# An antibody Fv against a Pseudomonas DUF6957 family protein

The surface this Fv covers on its target, a DUF6957 family protein from Pseudomonas, has mixed chemistry. Helices and a loop phenylalanine form a largely hydrophobic patch, while nearby strands and loops offer hydroxyls, backbone groups, lysines and an exposed tryptophan. Every structure and binding effect described here is computed, not measured.

Target sequence: MAAKTFPGKAFCVVKQWILIDLTVTPVEREKLTSLGLLPMTLFAHEIVLDSKGRFQSGMWVRSNFGKSFTEDYMFETKSTVYLLWGSGLRKEASIGAAFSMKAA

Starting Fv: VH: QVQLVQSGAEVKKPGASVKLSCKASGFALDDNWISWVRQAPGQGLEWMGEIMAEIGLTNYAQKFQGRVTITADTSTSTAYMELSSLRSEDTAVYYCARRPFDEDWGPYAQGYNQLDSWGQGTLVTVSS VL: DIQMTQSPSSLSASVGDKVTITCHASQGISNSVAWYQQKPGKAPKPLIYAGSKLQSGVPSRFSGGGSGADYTLTISSLQPEDFATYYCQQGNTLPATFGQGTKVEIK

In silico complex, binder last:
């Protein structure tokens, strides 16, 4: 399904993921919307597989802004479709806090 | 070609403010952070803060919180840094630099916190 | 804030020597390390990013290594144009922080 929906785009299977709903002002929301972006990011503690070999298995990843989130498991950014494997968390954070996250 | 061109040297008195500009060419400002880094004479590099130009999000080093304001105007491809309540120890060369954010990243992040293009620097001299 | 401590603060070496500069972070930084070269009166020039990846156009005599909290920049055969000050920078945790610099002088 992901390959049919996002042809030619990299895929990254992740575990122990956190979807972050960004707390944004009305102005920030309008700017993101005008760019085709969602006020959402993803942080994942564990990469299972990256189709382009950009990230090694077992490493963490932090996404840029999402473009779409579909079927409750496909989180698309400009470069990548993240396939959310297993259970995870959904949290709220400011943009600054979200882009400061790292794996422990 | 990627280029950052900064405004000219400034001489200021203690207590004044300075606003520096950084004009980008050869890339879209909206896919980048613009960072400001200063260097006092004979000293090392000090990160001051950054802006995500597209949406105006800023991060500041705690040392400069309350004195620094970083802005961007994507329509003119220009970032700005304003430093208020100047002191003699603020005498330094001030650099702007680009940090790309248009890609996702991890511990081997391509472009993460890498300042991959630097402006030529602007000398700000604060003297009585 | 993560402190970055470079060692040595300066060194003198001859053309052809192998030079190693170390950078110690006050906590693990997961290869989120960049290295810069700066010559007098010039802006810093990027050399290495992501711990070990060589910036485009940088000679292959430059290499980066390390893991966890300890990282190195190595110049395998020092050239006259390598006389400069070198800085490490962590990008794991905001604020970004730099080492204090290592001045490399040619004997």
């Amino acid at each position: 399904m992901a390959a049919k929906t996002f042809p030619g785009k990299a895929f990254c299977v992740v575990k122990q993921w956190i979807l972050i709903d960004l707390t944004v002002t009305p102005v920030e929301r309008e700017k993101l919307t005008s760019l085709g972006l969602l006020p959402m990011t993803l942080f994942a503690h564990e990469i299972v597989l990256d189709s382009k070999g950009r990230f090694q298995s077992g490493m963490w990843v932090r996404s840029n802004f999402g473009k779409s989130f579909t079927e409750d498991y496909m989180f698309e950014t400009k470069s990548t479709v993240y396939l959310l494997w297993g259970s995870g968390l959904r949290k709220e954070a400011s943009i600054g806090a979200a882009f400061s996250m790292k794996a422990a | 070609q990627v280029q950052l061109v900064q405004s000219g040297a400034e001489v200021k008195k203690p207590g004044a403010s300075v606003k520096l500009s950084c004009k980008a060419s050869g890339f879209a400002l909206d896919d980048n952070w613009i960072s400001w880094v200063r260097q006092a004479p004979g000293q090392g590099l000090e990160w001051m803060g950054e802006i995500m130009a597209e949406i105006g999000l800023t991060n500041y080093a705690q040392k400069f919180q309350g004195r620094v304001t970083i802005t961007a105007d994507t329509s003119t491809s220009t970032a700005y840094m304003e430093l208020s309540s100047l002191r003699s120890e603020d005498t330094a060369v001030y650099y702007c630099a680009r940090r790309p954010f248009d890609e996702d990243w991890g511990p081997y992040a391509q472009g993460y916190n890498q300042l991959d293009s630097w402006g030529q620097g602007t000398l700000v001299t604060v003297s009585s | 804030d993560i402190q970055m401590t470079q060692s040595p603060s300066s060194l003198s070496a001859s053309v052809g020597d192998k030079v190693t500069i170390t950078c110690h972070a006050s906590q693990g930084i997961s290869n989120s390390v960049a290295w810069y070269q700066q010559k007098p009166g010039k802006a810093p020039k990027p050399l290495i990013y992501a711990g070990s990846k060589l910036q485009s156009g940088v000679p292959s005599r430059f290499s980066g290594g390390g893991s966890g909290a300890d990282y190195t920049l190595t110049i395998s055969s020092l050239q006259p144009e390598d006389f400069a000050t070198y800085y490490c920078q962590q990008g794991n945790t905001l604020p970004a922080t730099f080492g204090q610099g290592t001045k490399v002088e040619i004997k």

Numbering is sequential along each chain. Antibody residues are marked heavy or light, and unmarked residues belong to the target.

At the start, heavy M52, heavy I55 and heavy L57 in CDR-H2 cover the patch around L32, F65, I95 and F99. In CDR-H3, heavy D104 hydrogen-bonds to N64, T77 and S79, and heavy P107 lies against M59 and W60. CDR-L3 reaches K102.

## The heavy-chain loops and the target's C-terminal tail

Trial 1 makes heavy Y112->K in CDR-H3, where the tyrosine has no lasting contact with the target. The variant is predicted to bind about as tightly as the starting design, which stays. The lysine finds no partner either, which probably explains the indifference, although heavy M52 loses touch with F99.

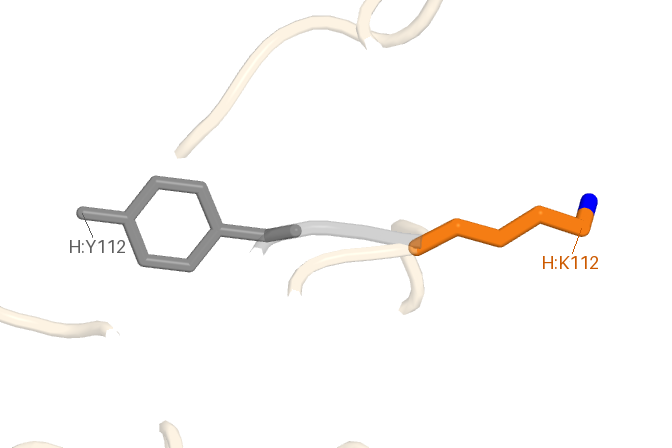
Heavy Y112->K, with the old binder laid onto the new pose, the old side chain gray and the new one orange; target residues, blue in close-ups, are too distant to be drawn. These views use one predicted model apiece and draw its polar contacts as dashes; the text goes by what most predictions agree on, which may be fewer bonds.

Trial 2 makes heavy L57->S/W105->F. The CDR-H2 leucine rests on I95 and G96, and the CDR-H3 tryptophan only grazes F55, W60, V61 and R62. The calculations indicate that the pair favors complex formation, and both substitutions are kept. The serine stays against I95 and adds a hydrogen bond to E28, while the phenylalanine settles on R54 and V61. Heavy D31 loses its salt bridge to K78. A hydroxyl may suit the patch's polar rim, and the smaller ring may seat more easily, but their contributions cannot be separated.

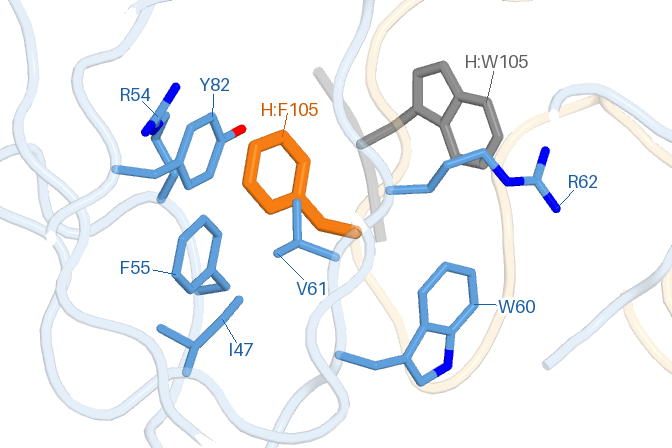
Heavy W105->F among target R54, F55, W60, V61 and R62.

Trial 3 makes heavy W33->Y/light S32->F/light N92->W. The CDR-H1 tryptophan contacts I95 and F99, the CDR-L1 serine touches K102, and the CDR-L3 asparagine brushes S100 and K102. Against the best design so far, the predicted advantage goes to the variant, and all three are carried forward. The pose shifts, leaving heavy Y33 just skimming F99 and costing heavy E103 a hydrogen bond to S79. Light F32 lies against K102, while light W92 covers K102, A103 and A104 and hydrogen-bonds to K102 through its backbone. Aromatic faces suit a lysine's long aliphatic stem, so better coverage of the tail is a plausible contributor.

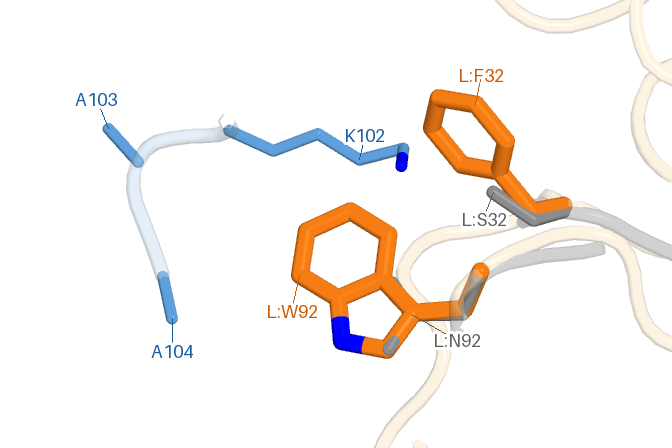
Light N92->W/S32->F beside target K102, A103 and A104, with the old binder laid onto the new pose.

## The hydroxyl cluster and the helical patch

Trial 4 makes heavy D104->E/light L94->D. The aspartate hydrogen-bonds to the N64 backbone and to S79, T80 and Y82, and the CDR-L3 leucine hardly reaches S100. Given this pair, the Fv is expected to bind no differently, so neither is kept. The glutamate retains the S79 and Y82 bonds and meets F55, light D94 bonds to S100, and heavy E103 gains bonds to S79. The polar contacts gained seem to balance those lost.

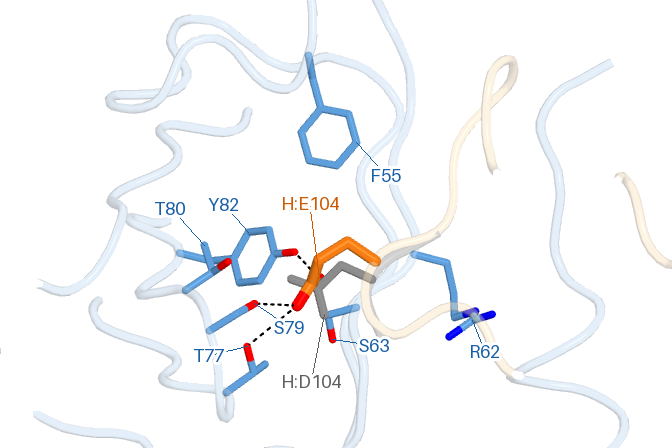
Heavy D104->E with target F55, S79, T80 and Y82.

Trial 5 makes heavy I55->M/Y108->D. The isoleucine sits against E28, L32 and F65, and the CDR-H3 tyrosine touches M59 and hydrogen-bonds to Q56. In the model these substitutions disfavor binding, and they are dropped. The methionine trades E28 for K31, heavy S57 comes off I95, and the aspartate keeps only M59. Either a disturbed fit on the helices or a charge beside a nonpolar residue could be responsible.

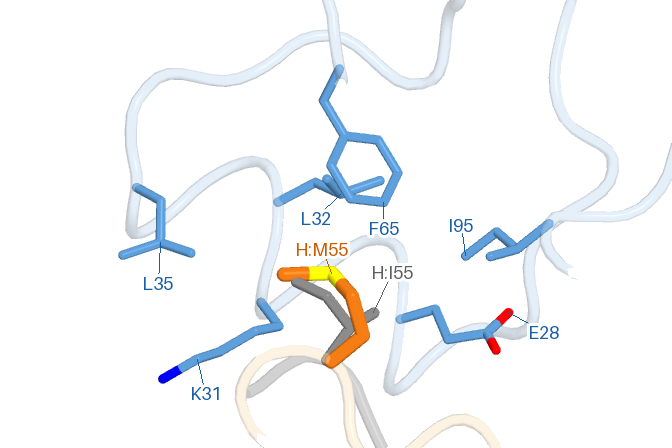
Heavy I55->M facing target E28, K31, L32 and F65.

Trial 6 makes heavy S57->G/N59->L in CDR-H2. The serine holds E28 and I95, while the asparagine only brushes G96. This variant shows a large loss in predicted affinity and is discarded. No reliable pose emerges, so there are no new contacts to read. Glycine removes the hydroxyl that bonds to E28 and may loosen the loop, but the leucine could also be at fault.

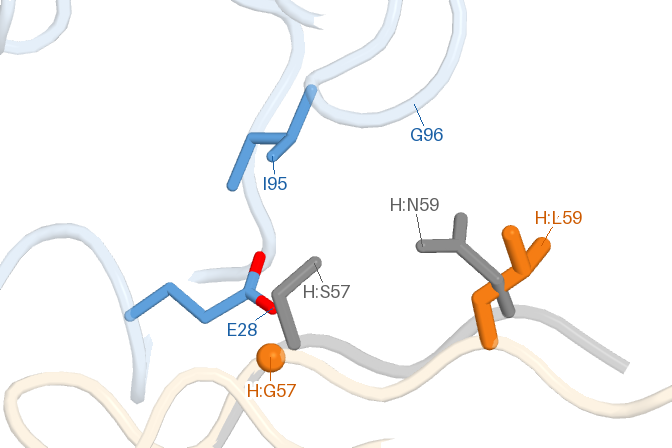
Heavy S57->G/N59->L near target E28, I95 and G96.

## CDR-H3 and the target's loops

Trial 7 makes heavy Y108->S/light W92->Y, replacing the tyrosine on Q56 and M59 and the tryptophan on K102, A103 and A104. The variant is predicted to bind about as tightly as the best design so far, which stands. The serine makes no stable contact, and light Y92 keeps only K102, backbone hydrogen bond included. This suggests that K102 is the important part of the tail, and that the contacts of heavy Y108 are dispensable.

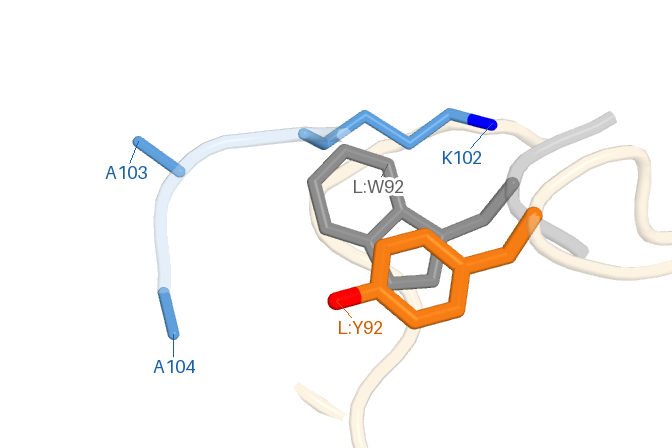
Light W92->Y alongside target K102, A103 and A104.

Trial 8 makes heavy E103->Q/Y108->N. The glutamate pairs backbone to backbone with N64 and forms a salt bridge with K78, and the tyrosine again lies on Q56 and M59. By the calculations, the pair disfavors complex formation, and it is dropped. The glutamine adds hydrogen bonds to N64 but merely touches K78, the asparagine has no steady partner, and heavy F105 loses a contact with K102. Since trial 7 tolerates losing the tyrosine, the missing charge is the likelier cause, though it is not isolated.

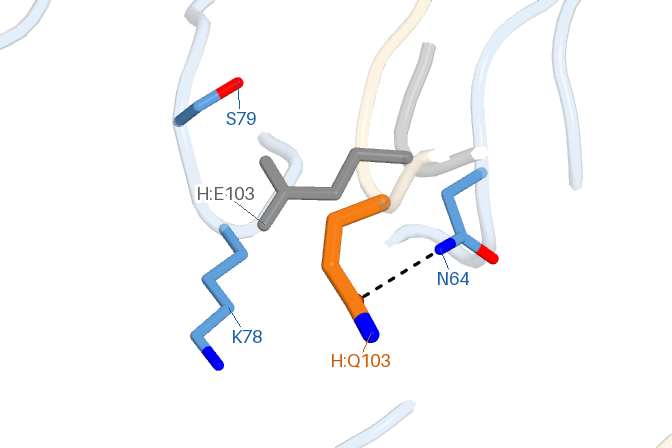
Heavy E103->Q with target N64, K78 and S79.

Trial 9 makes heavy D104->Q alone, at the aspartate bonded to N64, S79, T80 and Y82. The computed comparison with the best design so far is a tie, and the aspartate stays. The pose shifts, putting the glutamine against W60 and pairing its backbone with R62 in place of heavy F105. Heavy D102 picks up bonds to R62 and N64 as heavy E103 loses its backbone pairing. The loop apparently compensates by slipping into another register.

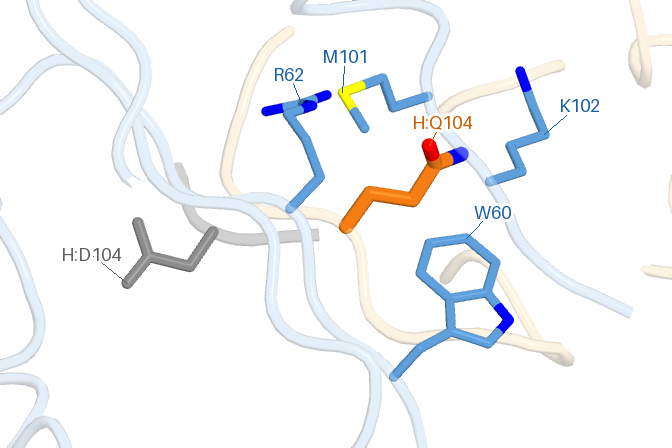
Heavy D104->Q near target W60, R62, M101 and K102, with the old binder laid onto the new pose.

## Around target F65 and F99

Trial 10 makes heavy E54->L/N113->D. The CDR-H2 glutamate leans on L35, and the CDR-H3 asparagine just reaches K102. With these substitutions the Fv is expected to bind much the same, and neither is retained. The leucine touches both L35 and F65, while the aspartate has no lasting contact. Light F32 gains W60 and light G91 bonds to K102, but heavy F105 leaves K102. The contacts do not explain why the added packing brings no benefit.

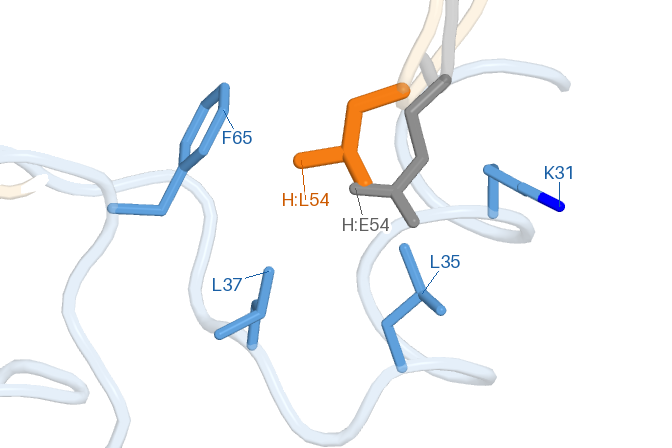
Heavy E54->L beside target K31, L35, L37 and F65.

Trial 11 makes heavy F101->L in CDR-H3, where the ring contacts N64 and F99. This substitution favors binding in the model and is carried forward. The leucine keeps F99 and leaves N64, and heavy E103 now rests against N64 and S79. As the only change, the leucine earns the credit. It probably preserves the hydrophobic contact while giving the neighboring glutamate room to settle.

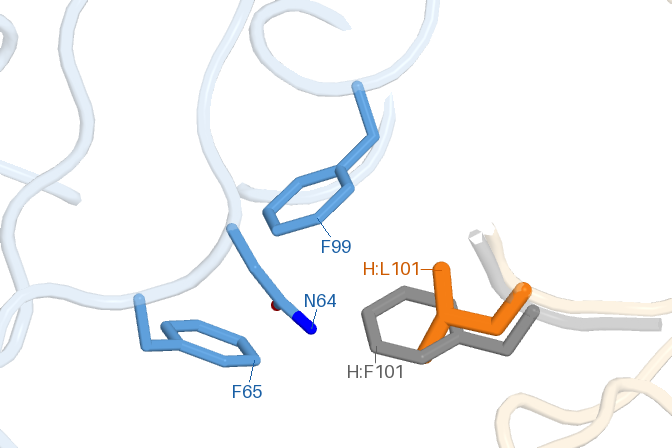
Heavy F101->L with target N64, F65 and F99.

Trial 12 makes heavy M52->E/Y108->F. The methionine nestles among F65, I95 and F99, and the tyrosine now touches only M59. Predicted affinity falls sharply, and the variant is discarded. Its pose is too uncertain to give contacts. Burying a carboxylate among hydrophobic side chains should be costly, which makes the glutamate a stronger suspect than the loss of a tyrosine hydroxyl.

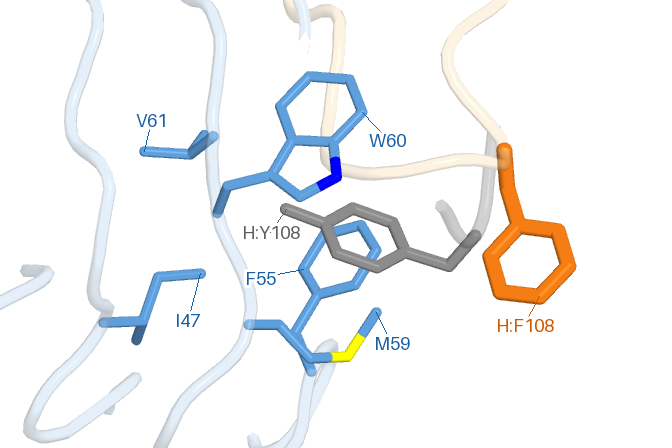
Heavy Y108->F near target F55, M59, W60 and V61.

## The rim of the interface

Trial 13 makes heavy Q110->E at a CDR-H3 position with no persistent target contact. The variant is modelled as binding about as tightly as the best design so far and is not kept. The glutamate also stays clear, while heavy E103 trades some contact with N64 for K78. The added charge probably lies too far out to matter.

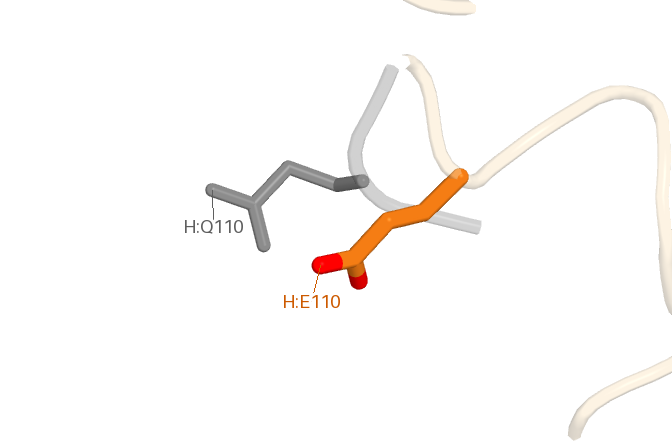
Heavy Q110->E, with no target residue close enough to be drawn.

Trial 14 makes heavy I55->Y/Y108->T, replacing the isoleucine on E28, L32 and F65 and the tyrosine on M59. The calculations indicate that this strongly disfavors complex formation, and both are dropped. Heavy Y55 leaves E28 and spreads over L32, L35, L37 and F65, while the threonine keeps M59. These contacts do not explain so large a loss. Together with trial 5, the result hints that the site prefers compact, branched isoleucine, although both trials also alter heavy Y108.

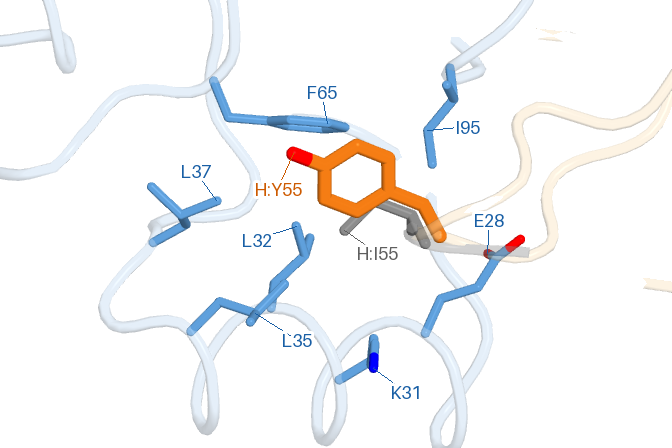
Heavy I55->Y among target E28, L32, L35, L37 and F65.

Trial 15 makes heavy E54->V/P107->F. The glutamate touches L35, and the proline lies on M59 and W60. The predicted advantage goes to the best design so far, which stays. In a shifted pose, the valine meets F65 and the phenylalanine only skims W60. Heavy D31 regains its K78 salt bridge, but heavy I55 leaves F65, heavy S57 leaves I95, and heavy E103 loses its backbone pairing with N64. Because trial 10 tolerates replacing heavy E54, the proline's hold on loop shape may be what is missed.

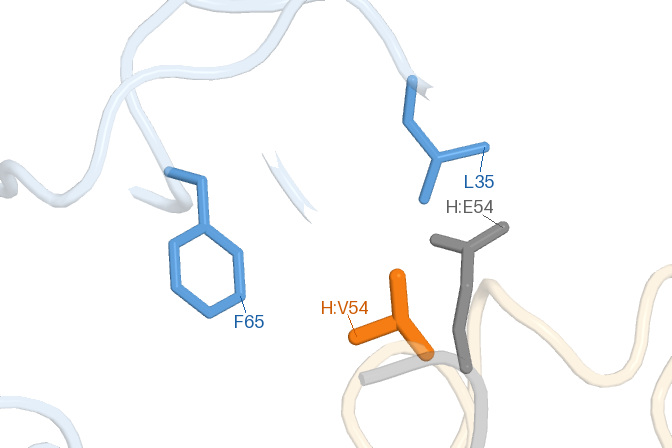
Heavy E54->V with target L35 and F65.

## Around target F55

Trial 16 makes heavy Y108->F/light L94->I. The tyrosine contacts M59, and the leucine brushes S100. Given this pair, the Fv is expected to bind better, and both are kept. The phenylalanine moves onto F55 and V61, while the isoleucine still only brushes S100. Shedding the hydroxyl plausibly lets the ring occupy a more hydrophobic spot, though the light-chain change may contribute. The result also strengthens the case against heavy M52->E in trial 12.

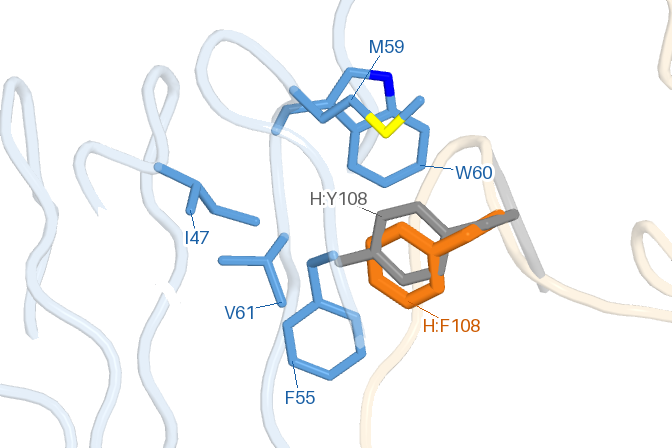
Heavy Y108->F with target I47, F55, M59, W60 and V61.

Trial 17 makes heavy D104->E/Y112->K. The aspartate now forms a salt bridge with R54, touches F55 and hydrogen-bonds to S79, T80 and Y82, while the tyrosine has no steady partner. The substitutions have a neutral influence on predicted binding and are not kept. The glutamate holds R54, F55 and S79 but releases T80 and Y82, and the lysine remains unengaged. As before, the full hydrogen-bond network appears unnecessary.

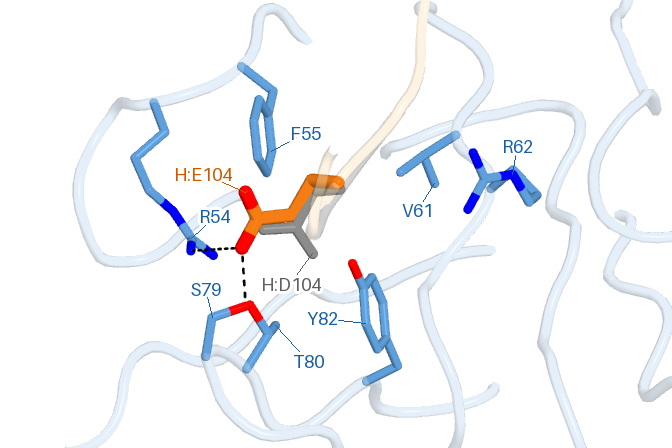
Heavy D104->E among target R54, F55, S79, T80 and Y82.

## The whole interface

The best design overall comes from trial 16 and carries heavy W33->Y/L57->S/F101->L/W105->F/Y108->F and light S32->F/N92->W/L94->I. It is predicted to bind far better than the starting Fv, with a confidently modelled interface.

Final Fv: VH: QVQLVQSGAEVKKPGASVKLSCKASGFALDDNYISWVRQAPGQGLEWMGEIMAEIGSTNYAQKFQGRVTITADTSTSTAYMELSSLRSEDTAVYYCARRPLDEDFGPFAQGYNQLDSWGQGTLVTVSS VL: DIQMTQSPSSLSASVGDKVTITCHASQGISNFVAWYQQKPGKAPKPLIYAGSKLQSGVPSRFSGGGSGADYTLTISSLQPEDFATYYCQQGWTIPATFGQGTKVEIK

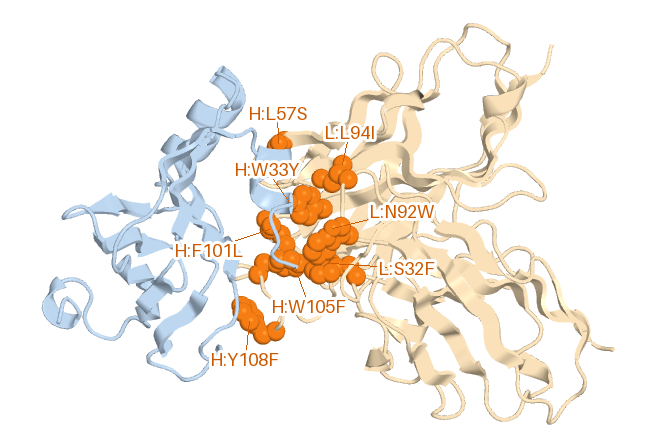
The final complex, with the target pale blue, the binder pale orange and side chains that differ from the start as orange spheres.

On the helical patch, the predictions favor hydrophobic side chains of moderate size: heavy M52 among F65, I95 and F99, heavy I55 on L32 and F65, and heavy L101 on F99. At its rim, the small hydroxyl of heavy S57 serves E28.

Along CDR-H3, they favor an acid at heavy 103 near N64 and K78, proline at heavy 107 on M59 and W60, and phenylalanines at heavy 105 and heavy 108 for the stretch from F55 to R62. Heavy 104 accepts aspartate, glutamate or glutamine. Aromatic rings at light 32 and light 92 suit K102, while new charges at heavy 110 or heavy 112 offer nothing.

The predictions argue against a charge at heavy 52, longer or bulkier residues at heavy 55, glycine at heavy 57 combined with leucine at heavy 59, neutralizing heavy 103, and a large ring at heavy 107. Each of these cautions is inferred from paired substitutions.